Reshaping a minibinder for a bacterial hydrolase-like domain

A serine beside a glycine-rich loop marks this site on a bacterial KANL3/Tex30 alpha/beta hydrolase-like domain-containing protein. Around it lie proline-rich loops and several arginines. The binder is a 69-residue miniprotein with three helices. Every structure and every shift in binding described here comes from computation, with nothing measured.

Target sequence: MTAVARLLLCHGAGAGCDSAFMQQLAAALQQQQIEVALFEFAYMQRKRELGTPVPPPKVASLLPELAAAIKALGDDLPLFIGGKSMGGRVASLLAALPESLEERVGAVFAYGYPFHPPRKTQWRTGHFSVLSRPLIIMQGERDPFGNYAELSALMSAWPEVTVHWLQTADHDFQPLKSSGLSQRQLIVQAAELTRGTIDAILAKVKY

Starting binder: MSAKANEIYEELLEMVRELGREYRNEVDENVEEYLFELIKEYYGDEGLSDEGIEEILERLLRAYREAKR

This is the structural model for those sequences.
């Protein structure tokens, strides 16, 4: 199967690339002909080596690691970056620093963007006004880090940001039973939306 | 808290206290995300509601803040 693009995909704060969510998302993206390069930050590797808790450092310390990972990738496929939760935020912050983000990166994908800590009012969106690339967010309607009700009034403030809402889903894309949907279906939907966005971006470049 | 939710809280409590004592400045920016994902990754399929998970998180955050002092 020939891939149409590569996505460098970062894990979230508390669970690495071997988590069920990351593995299911990577598999769903691969079914969409997107080659997934899973990226593990050093603190997560250290956690595995030590067998003890090793929390993420401040996001600013993670930016150079992601930048280096981008530089190490070949140029044989169109390139995109993204991640789950914290990983998506790190990728979006890199896109707000244009000297740090290689021109070949077409967009940023976040899966469960952590707009704010649950029940807090300090929003992590200040860089949204200076993004050098589109940011596409796949977000559960019930995500405690940023839900549909609180965000629906704010969407026009961020012209480079698109949010796709996943019906009744929480932070890990788990829907309510009453929806008749499954987590796997919503992860597949997120991968389909990712592919559709990539196709649209690549169509513009060709002409 | 339900008996299951309290069991999960107790299992994570000492780890969270150690996080507060040893990594205080390194986790502050992401501690809610870290703990939420940890709870969901290991215990999300144990029959906990969203409200149960948020209550565990709130109590663990309190323990974290106390351990930082």
């Amino acid at each position: 199967m020939t891939a149409v693009a590569r996505l460098l995909l970062c894990h979230g704060a508390g669970a690495g690339c071997d988590s069920a969510f990351m593995q299911q998302l990577a598999a769903a993206l691969q079914q969409q002909q997107i080659e997934v390069a899973l990226f593990e930050f050093a603190y997560m590797q250290r956690k595995r080596e030590l067998g003890t808790p090793v929390p993420p450092p401040k996001v600013a310390s993670l930016l150079p690691e992601l930048a280096a990972a981008i530089k190490a990738l070949g140029d044989d496929l169109p390139l995109f970056i993204g991640g789950k939760s914290m990983g998506g935020r790190v990728a979006s912050l890199l896109a707000a620093l244009p000297e740090s983000l290689e021109e070949r990166v077409g967009a940023v994908f976040a899966y469960g963007y952590p707009f704010h800590p649950p029940r807090k009012t300090q929003w992590r969106t200040g860089h949204f006004s200076v993004l050098s690339r589109p940011l596409i967010i796949m977000q559960g309607e019930r995500d405690p880090f940023g839900n549909y009700a609180e965000l629906s009034a704010l969407m026009s403030a961020w012209p480079e940001v698109t949010v796709h809402w996943l019906q009744t889903a929480d932070h890990d894309f788990q829907p309510l039973k009453s929806s008749g949907l499954s987590q796997r279906q919503l992860i597949v939907q997120a991968a389909e939306l990712t592919r559709g966005t990539i196709d649209a971006i690549l169509a513009k470049v060709k002409y | 808290m339900s008996a299951k939710a309290n069991e999960i809280y107790e299992e994570l409590l000492e780890m969270v206290r150690e996080l507060g004592r040893e990594y205080r400045n390194e986790v502050d920016e992401n501690v809610e995300e870290y703990l939420f994902e940890l709870i969901k990754e290991y215990y999300g399929d144990e029959g906990l509601s969203d409200e149960g998970i948020e209550e565990i998180l709130e109590r663990l955050l309190r323990a974290y803040r106390e351990a930082k002092r």

The serine is target S85, and binder helix 2 lies against it and the neighbouring A13 and G14. Helix 1 meets target P53 and P55, while helix 3 reaches target P118, R119 and R142. Each step applies script-chosen edits to the baseline, meaning the best binder so far.

1. What does N30D+K40Y+D50Y do to the starting binder? It is expected to hurt, so the baseline stays. Binder N30 normally hydrogen-bonds to target R89, while K40 and D50 form salt bridges with target D170 and R142. Tyrosines cannot supply those charges, which may explain the loss, but the variant has no reliable pose in which to check.

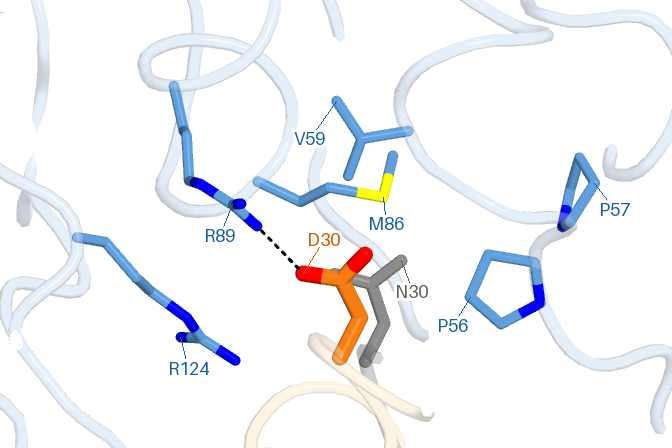
N30D is shown near target P56, M86 and R89, with the old side chain gray, the new one orange and target residues blue. These views use one predicted model apiece and draw its polar contacts as dashes; the description keeps to bonds found in a majority of the models.

2. How does M15H+N30R+Y34I+E37D fare? Predicted affinity falls, and the edits are dropped. In the baseline, binder M15 and Y34 cover target prolines, N30 bonds to target R89, and E37 bonds to the backbone of target A13 and G14. An arginine close to R89 could be repelled, but the variant's placement is uncertain and no single edit can be blamed.

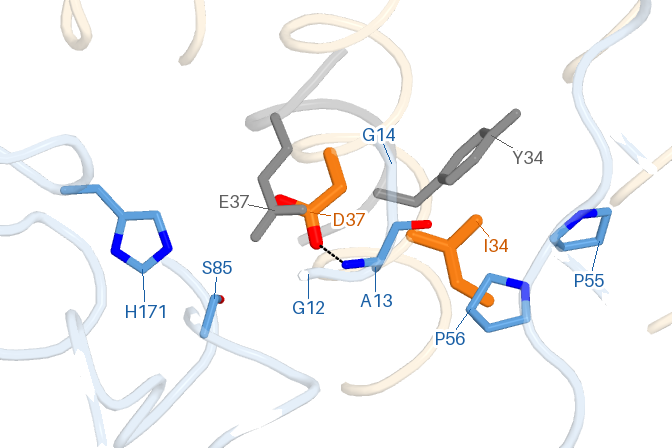
E37D and Y34I are shown with target A13, G14, P55, P56 and S85.

3. What comes of E29L+E33D+Y34E+E41N? The variant is inferior by the score and is set aside. Leucine cannot keep binder E29's salt bridge to target R89, and Y34E puts a charge where a ring lay against target P55 and P56. Either could be costly, though the model settles on no dependable arrangement.

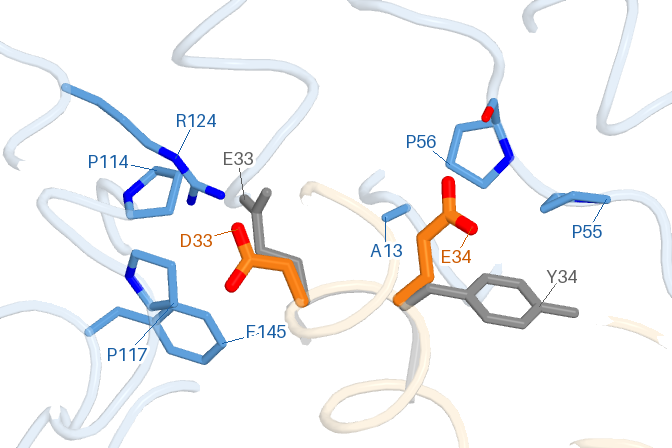
Y34E and E33D, laid onto the earlier design's pose, appear with target P55, P56, R124 and F145.

4. Where does N30T+E32R+E54H leave predicted affinity? It falls, and the baseline stands. Binder E32 ordinarily rests on target P117, and E54 pairs with target R119. Removing these acids and adding an arginine plausibly suits this basic loop poorly, but the new contacts cannot be assigned with confidence.

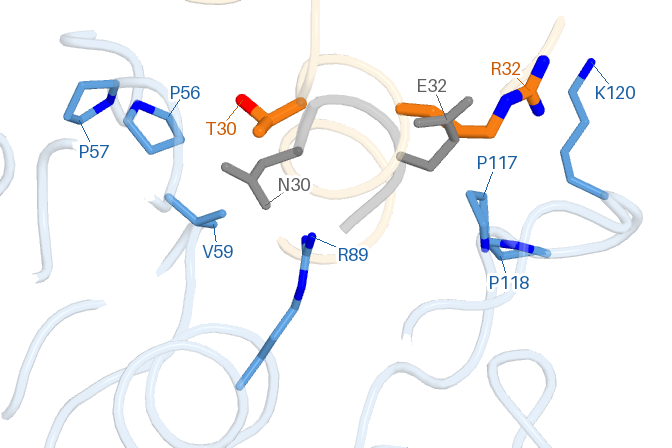
E32R and N30T are shown with target R89, P117, P118 and K120.

5. What is the effect of Y23M+V27M+N30Y+E33F? The set is expected to hurt and is not kept. Large rings replace binder N30, which bonds to target R89, and binder E33, which pairs with target R124. Crowding or the loss of these polar links may be responsible, but without a trustworthy pose that remains a guess.

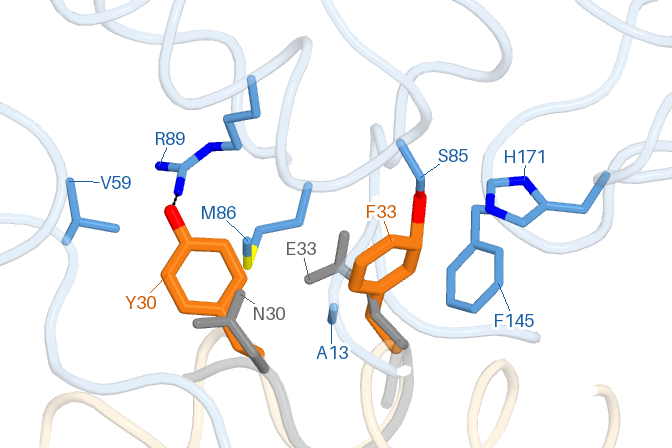
N30Y and E33F are shown with target S85, M86, R89 and F145.

6. What does Y34I do alone? Predicted affinity is about level, so tyrosine stays. Binder Y34 contacts target A13, G14, P55 and P56, whereas isoleucine reaches only A13 and P56. Helix 1 loses some proline contacts too, but binder V27 gains target K58 and E33 shifts toward target A13 and S85, perhaps offsetting the losses.

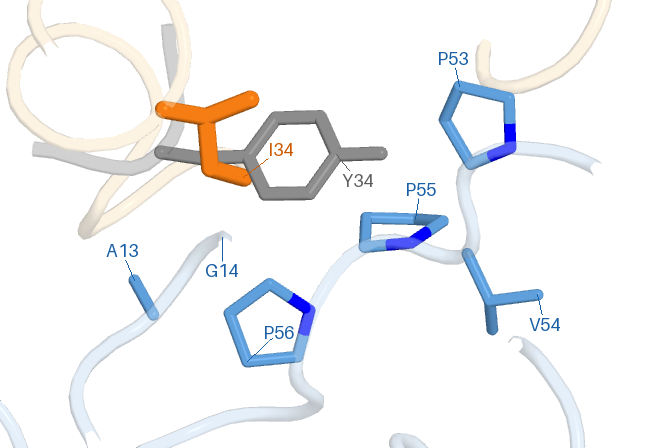
Y34I is shown with target A13, G14, P55 and P56.

7. How does Y23E+Y34F+F36Y compare? Predicted affinity rises sharply, and this becomes the baseline. Binder F34 keeps the tyrosine's partners and adds target P53 and V54, while binder L38 also reaches P53. Y36 lies against target P144, F145 and H171 as F36 did, and E23 gives up the contact with target P55. A ring without a hydroxyl may fit the largely nonpolar proline loop more closely, although the edits are not separated here.

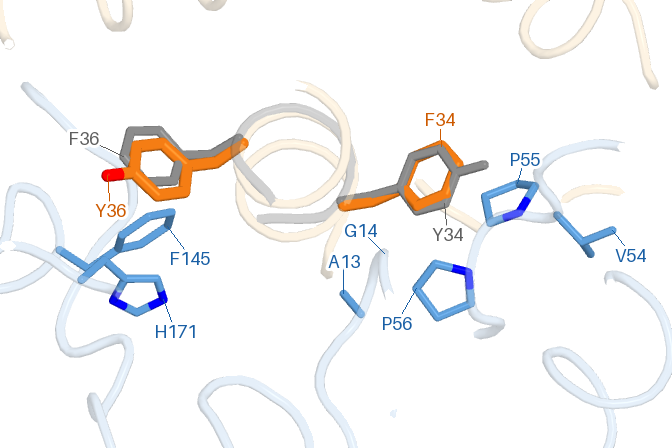
Y34F and F36Y are shown with target V54, P55, P56, F145 and H171.

8. What follows from L19A? It is expected to make little difference, and leucine is retained. Alanine still touches target P55. Binder E23 and Y64 come into contact with that proline as V27 leaves it, suggesting that neighbours can share the job of covering it.

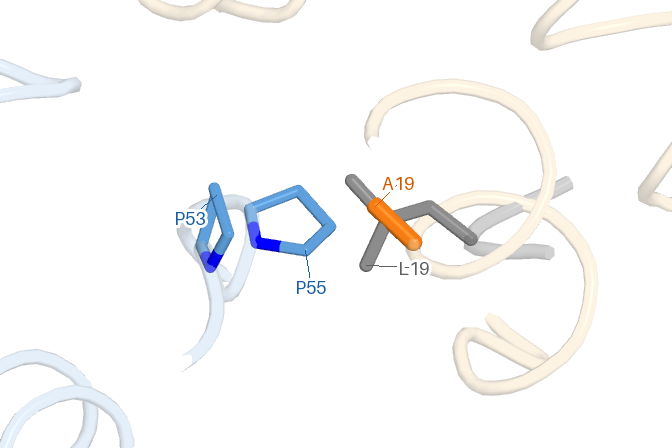
L19A is shown with target P53 and P55.

9. What does E37D do by itself? It is expected to help and is carried forward. Binder E37 hydrogen-bonds to the backbone of target A13, G14 and A15 and pairs with target K84. Aspartate keeps the G14 and A15 bonds, loses the salt bridge and sits near the like-charged target D172. These contacts do not explain the gain, though a shorter, less flexible acid may cost less to hold against the loop.

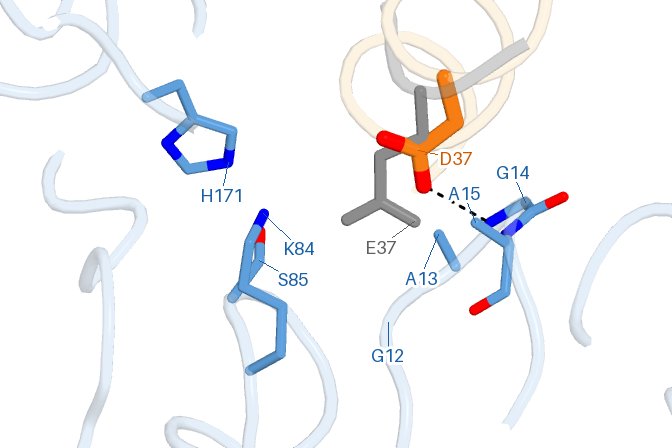
E37D is shown with target A13, G14, A15 and K84.

10. How does M15T+E32K+F34I+E54A turn out? It is far inferior by the score, and the baseline holds. The edits remove binder F34's broad ring, shorten M15 beside target P53, and strip acids from beside target P117 and R119. Poorer packing and less favorable charge may add up, but the variant cannot be placed reliably.

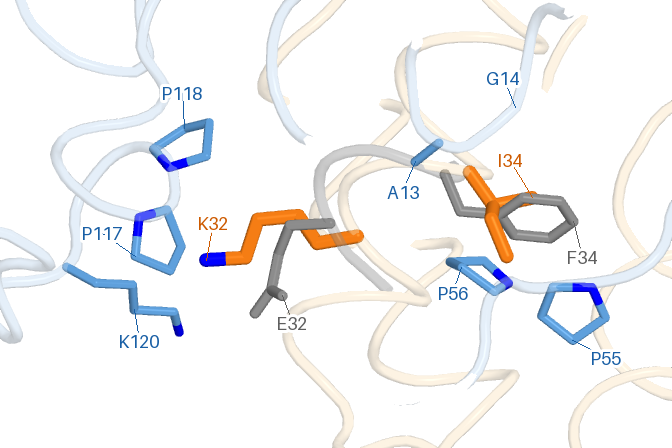
F34I and E32K, laid onto the earlier design's pose, appear with target P55, P56, P117 and K120.

11. What happens with D37F? Predicted affinity falls steeply, so aspartate stays. The ring still lies against target G14 and A15 but cannot accept their backbone hydrogen bonds as the acid does. Binder E33 also loses its salt bridge to target R124, which binder E32 takes over. The likely lesson is that covering backbone amides without giving them a partner is expensive.

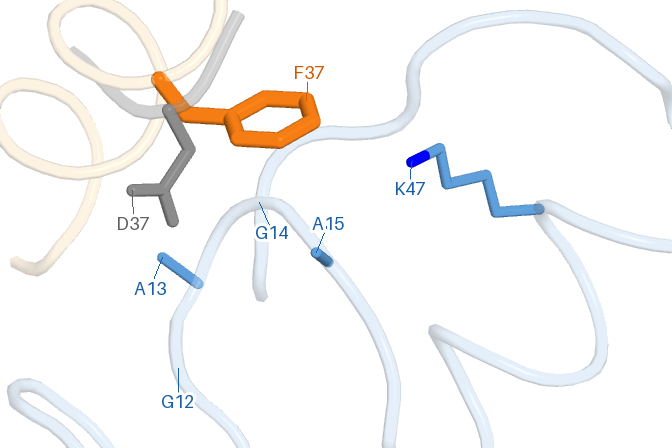
D37F is shown with target G12, A13, G14 and A15.

12. Where does E23K+E33G+E58D stand? It is inferior by the score and is discarded. Binder K23 still meets target P55, but G33 loses the salt bridge to target R124 and only grazes F145, while D58 no longer pairs with target R119. The lost charge pairs are a plausible cause, and glycine may also loosen helix 2.

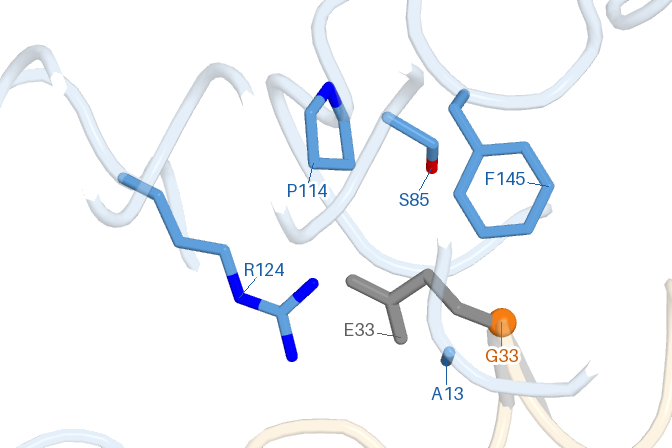
E33G is shown with target P114, R124 and F145.

13. What does E54A do on its own? Predicted affinity hardly moves, and the baseline is unchanged. Alanine trades the salt bridge with target R119 for a simple contact. Elsewhere, binder E26 gains target K58, while E23 leaves target P55 and D37 loses its bond to target A15. The bridge may be dispensable because binder E58 also pairs with R119.

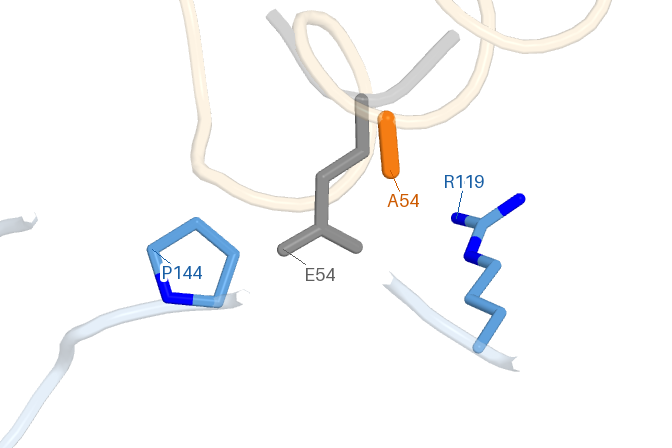
E54A is shown with target R119 and P144.

14. How does E23Y fare? It is superior by the score and enters the baseline, restoring the starting residue. Binder E23 touches only target P55, whereas tyrosine covers V54 as well. A ring probably suits this nonpolar patch better than an acid does. That suggests the gain in step 7 comes from Y34F, F36Y or both.

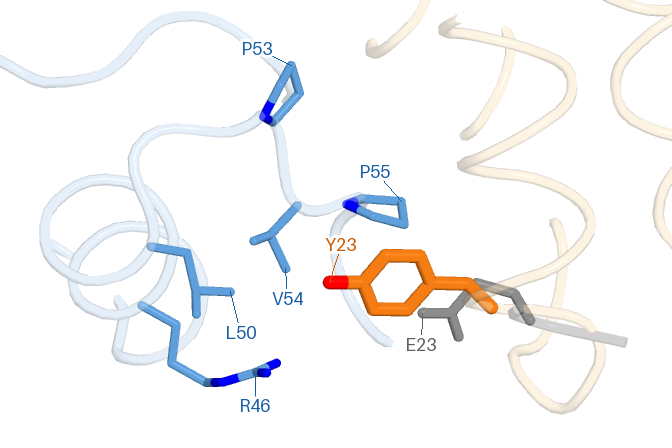
E23Y is shown with target P53, V54 and P55.

15. What results from N30R+E32K+F34I+E54A? The combination is expected to hurt badly and is dropped. In the baseline, binder N30 rests on target M86, F34 spans the glycine-rich and proline-rich loops, and E32 and E54 meet target P117 and R119. No dependable pose emerges. As in step 10, the loss of the ring comes with a more positive binder facing a basic surface, and both may contribute.

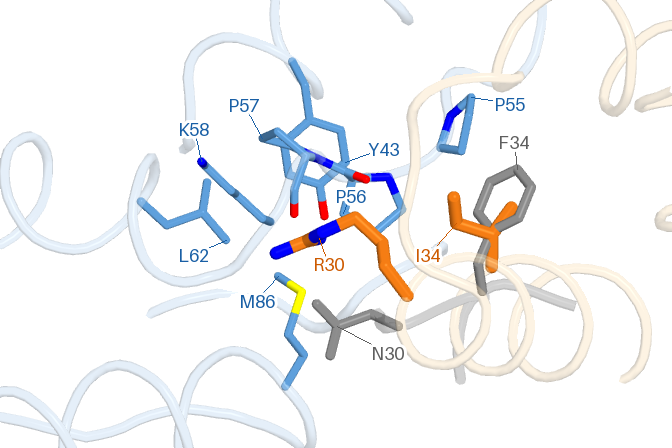
F34I and N30R, laid onto the earlier design's pose, appear with target P55, P56, K58 and M86.

16. What does L19M+E51W+Y64F bring? Predicted affinity falls, and none of the edits is kept. Binder M19 adds target P55 to its contact with P53, and W51 settles against target R119. F64 loses the tyrosine's faint touch on P55, and binder L38 leaves P53. These mixed changes give no clear reason for the decline.

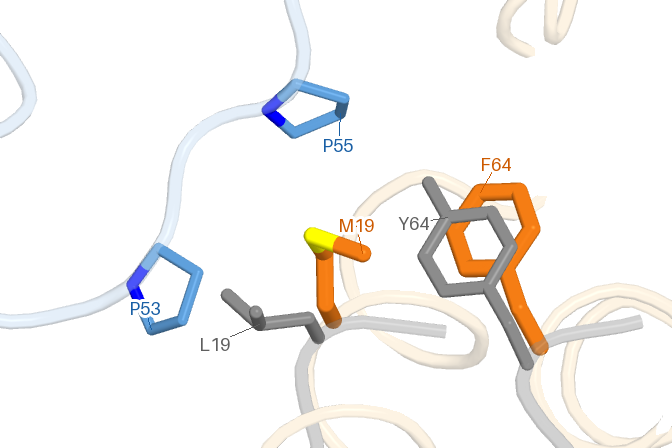
L19M and Y64F are shown with target P53 and P55.

17. How does E33D+Y42N+G52E+L61V compare? Predicted affinity rises, and the whole set joins the baseline. Binder D33 keeps the salt bridge to target R124 and the contact with F145 but leaves P114. The other edited positions have no steady target contact before or after. Binder E41 gains target A15, while D37 loses its bond there and L38 leaves target P53. The shorter acid may fit well, or the other edits may act through the binder's fold; the credit cannot be assigned.

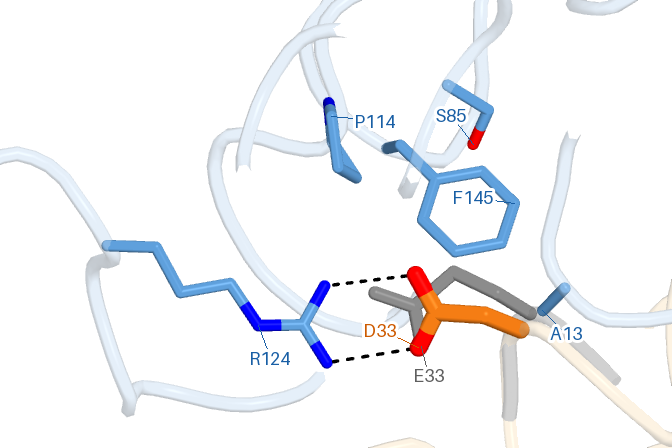
E33D is shown with target P114, R124 and F145.

18. What is the effect of N42W? The variant is about equal by the score, so asparagine stays. Binder N42 has no lasting contact, whereas tryptophan reaches target P53, as does binder L38. Extra cover may add little because binder M15, L19 and F34 already meet that proline.

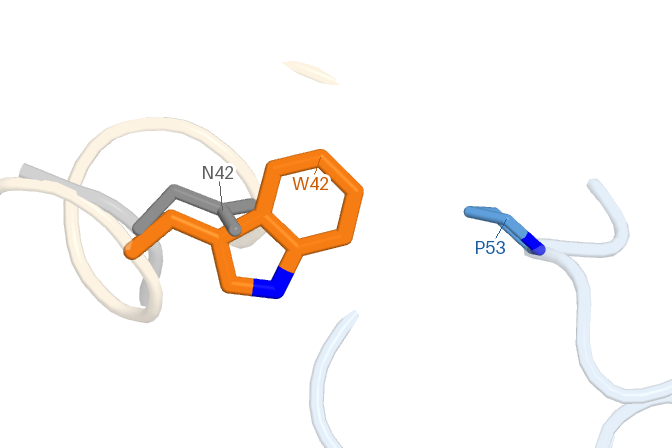
N42W is shown with target P53.

The best design overall is the baseline from step 17, which is far superior to the start by the score and has a confidently predicted interface. It differs from the start by E33D+Y34F+F36Y+E37D+Y42N+G52E+L61V.

Final binder: MSAKANEIYEELLEMVRELGREYRNEVDENVEDFLYDLIKENYGDEGLSDEEIEEILERLVRAYREAKR

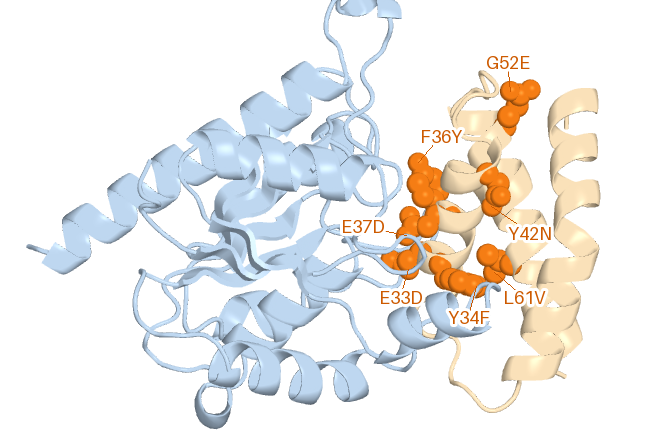
The whole final complex is shown with the target pale blue, the binder pale orange and the side chains that differ from the start as orange spheres.

What does this target want from a binder? The predictions favor an interface built around helix 2, with rings on nonpolar surfaces and short acids at polar ones. Binder F34 spans target A13, G14 and P53 through P56, and Y36 lies against target P144, F145 and H171, although their separate contributions are unknown. On helix 1, tyrosine is favored over glutamate at position 23, beside target V54 and P55. At binder position 37, facing the backbone of the glycine-rich loop, aspartate ranks above glutamate and far above phenylalanine. Position 33 holds an acid paired with target R124 in every baseline.

Around this core, the favored designs keep binder E29 and N30 at target R89, K40 at target D170, D50 at target R142 and E58 at target R119, though the evidence for these comes only from combined edits. Binder positions 19 and 54 each tolerate alanine, and extra bulk at 42 brings no predicted gain. The predictions argue against a hydrophobic ring at 37 and, less directly, against removing the acid at 33, placing large residues at 30, or adding positive charge opposite the target's arginines and lysines.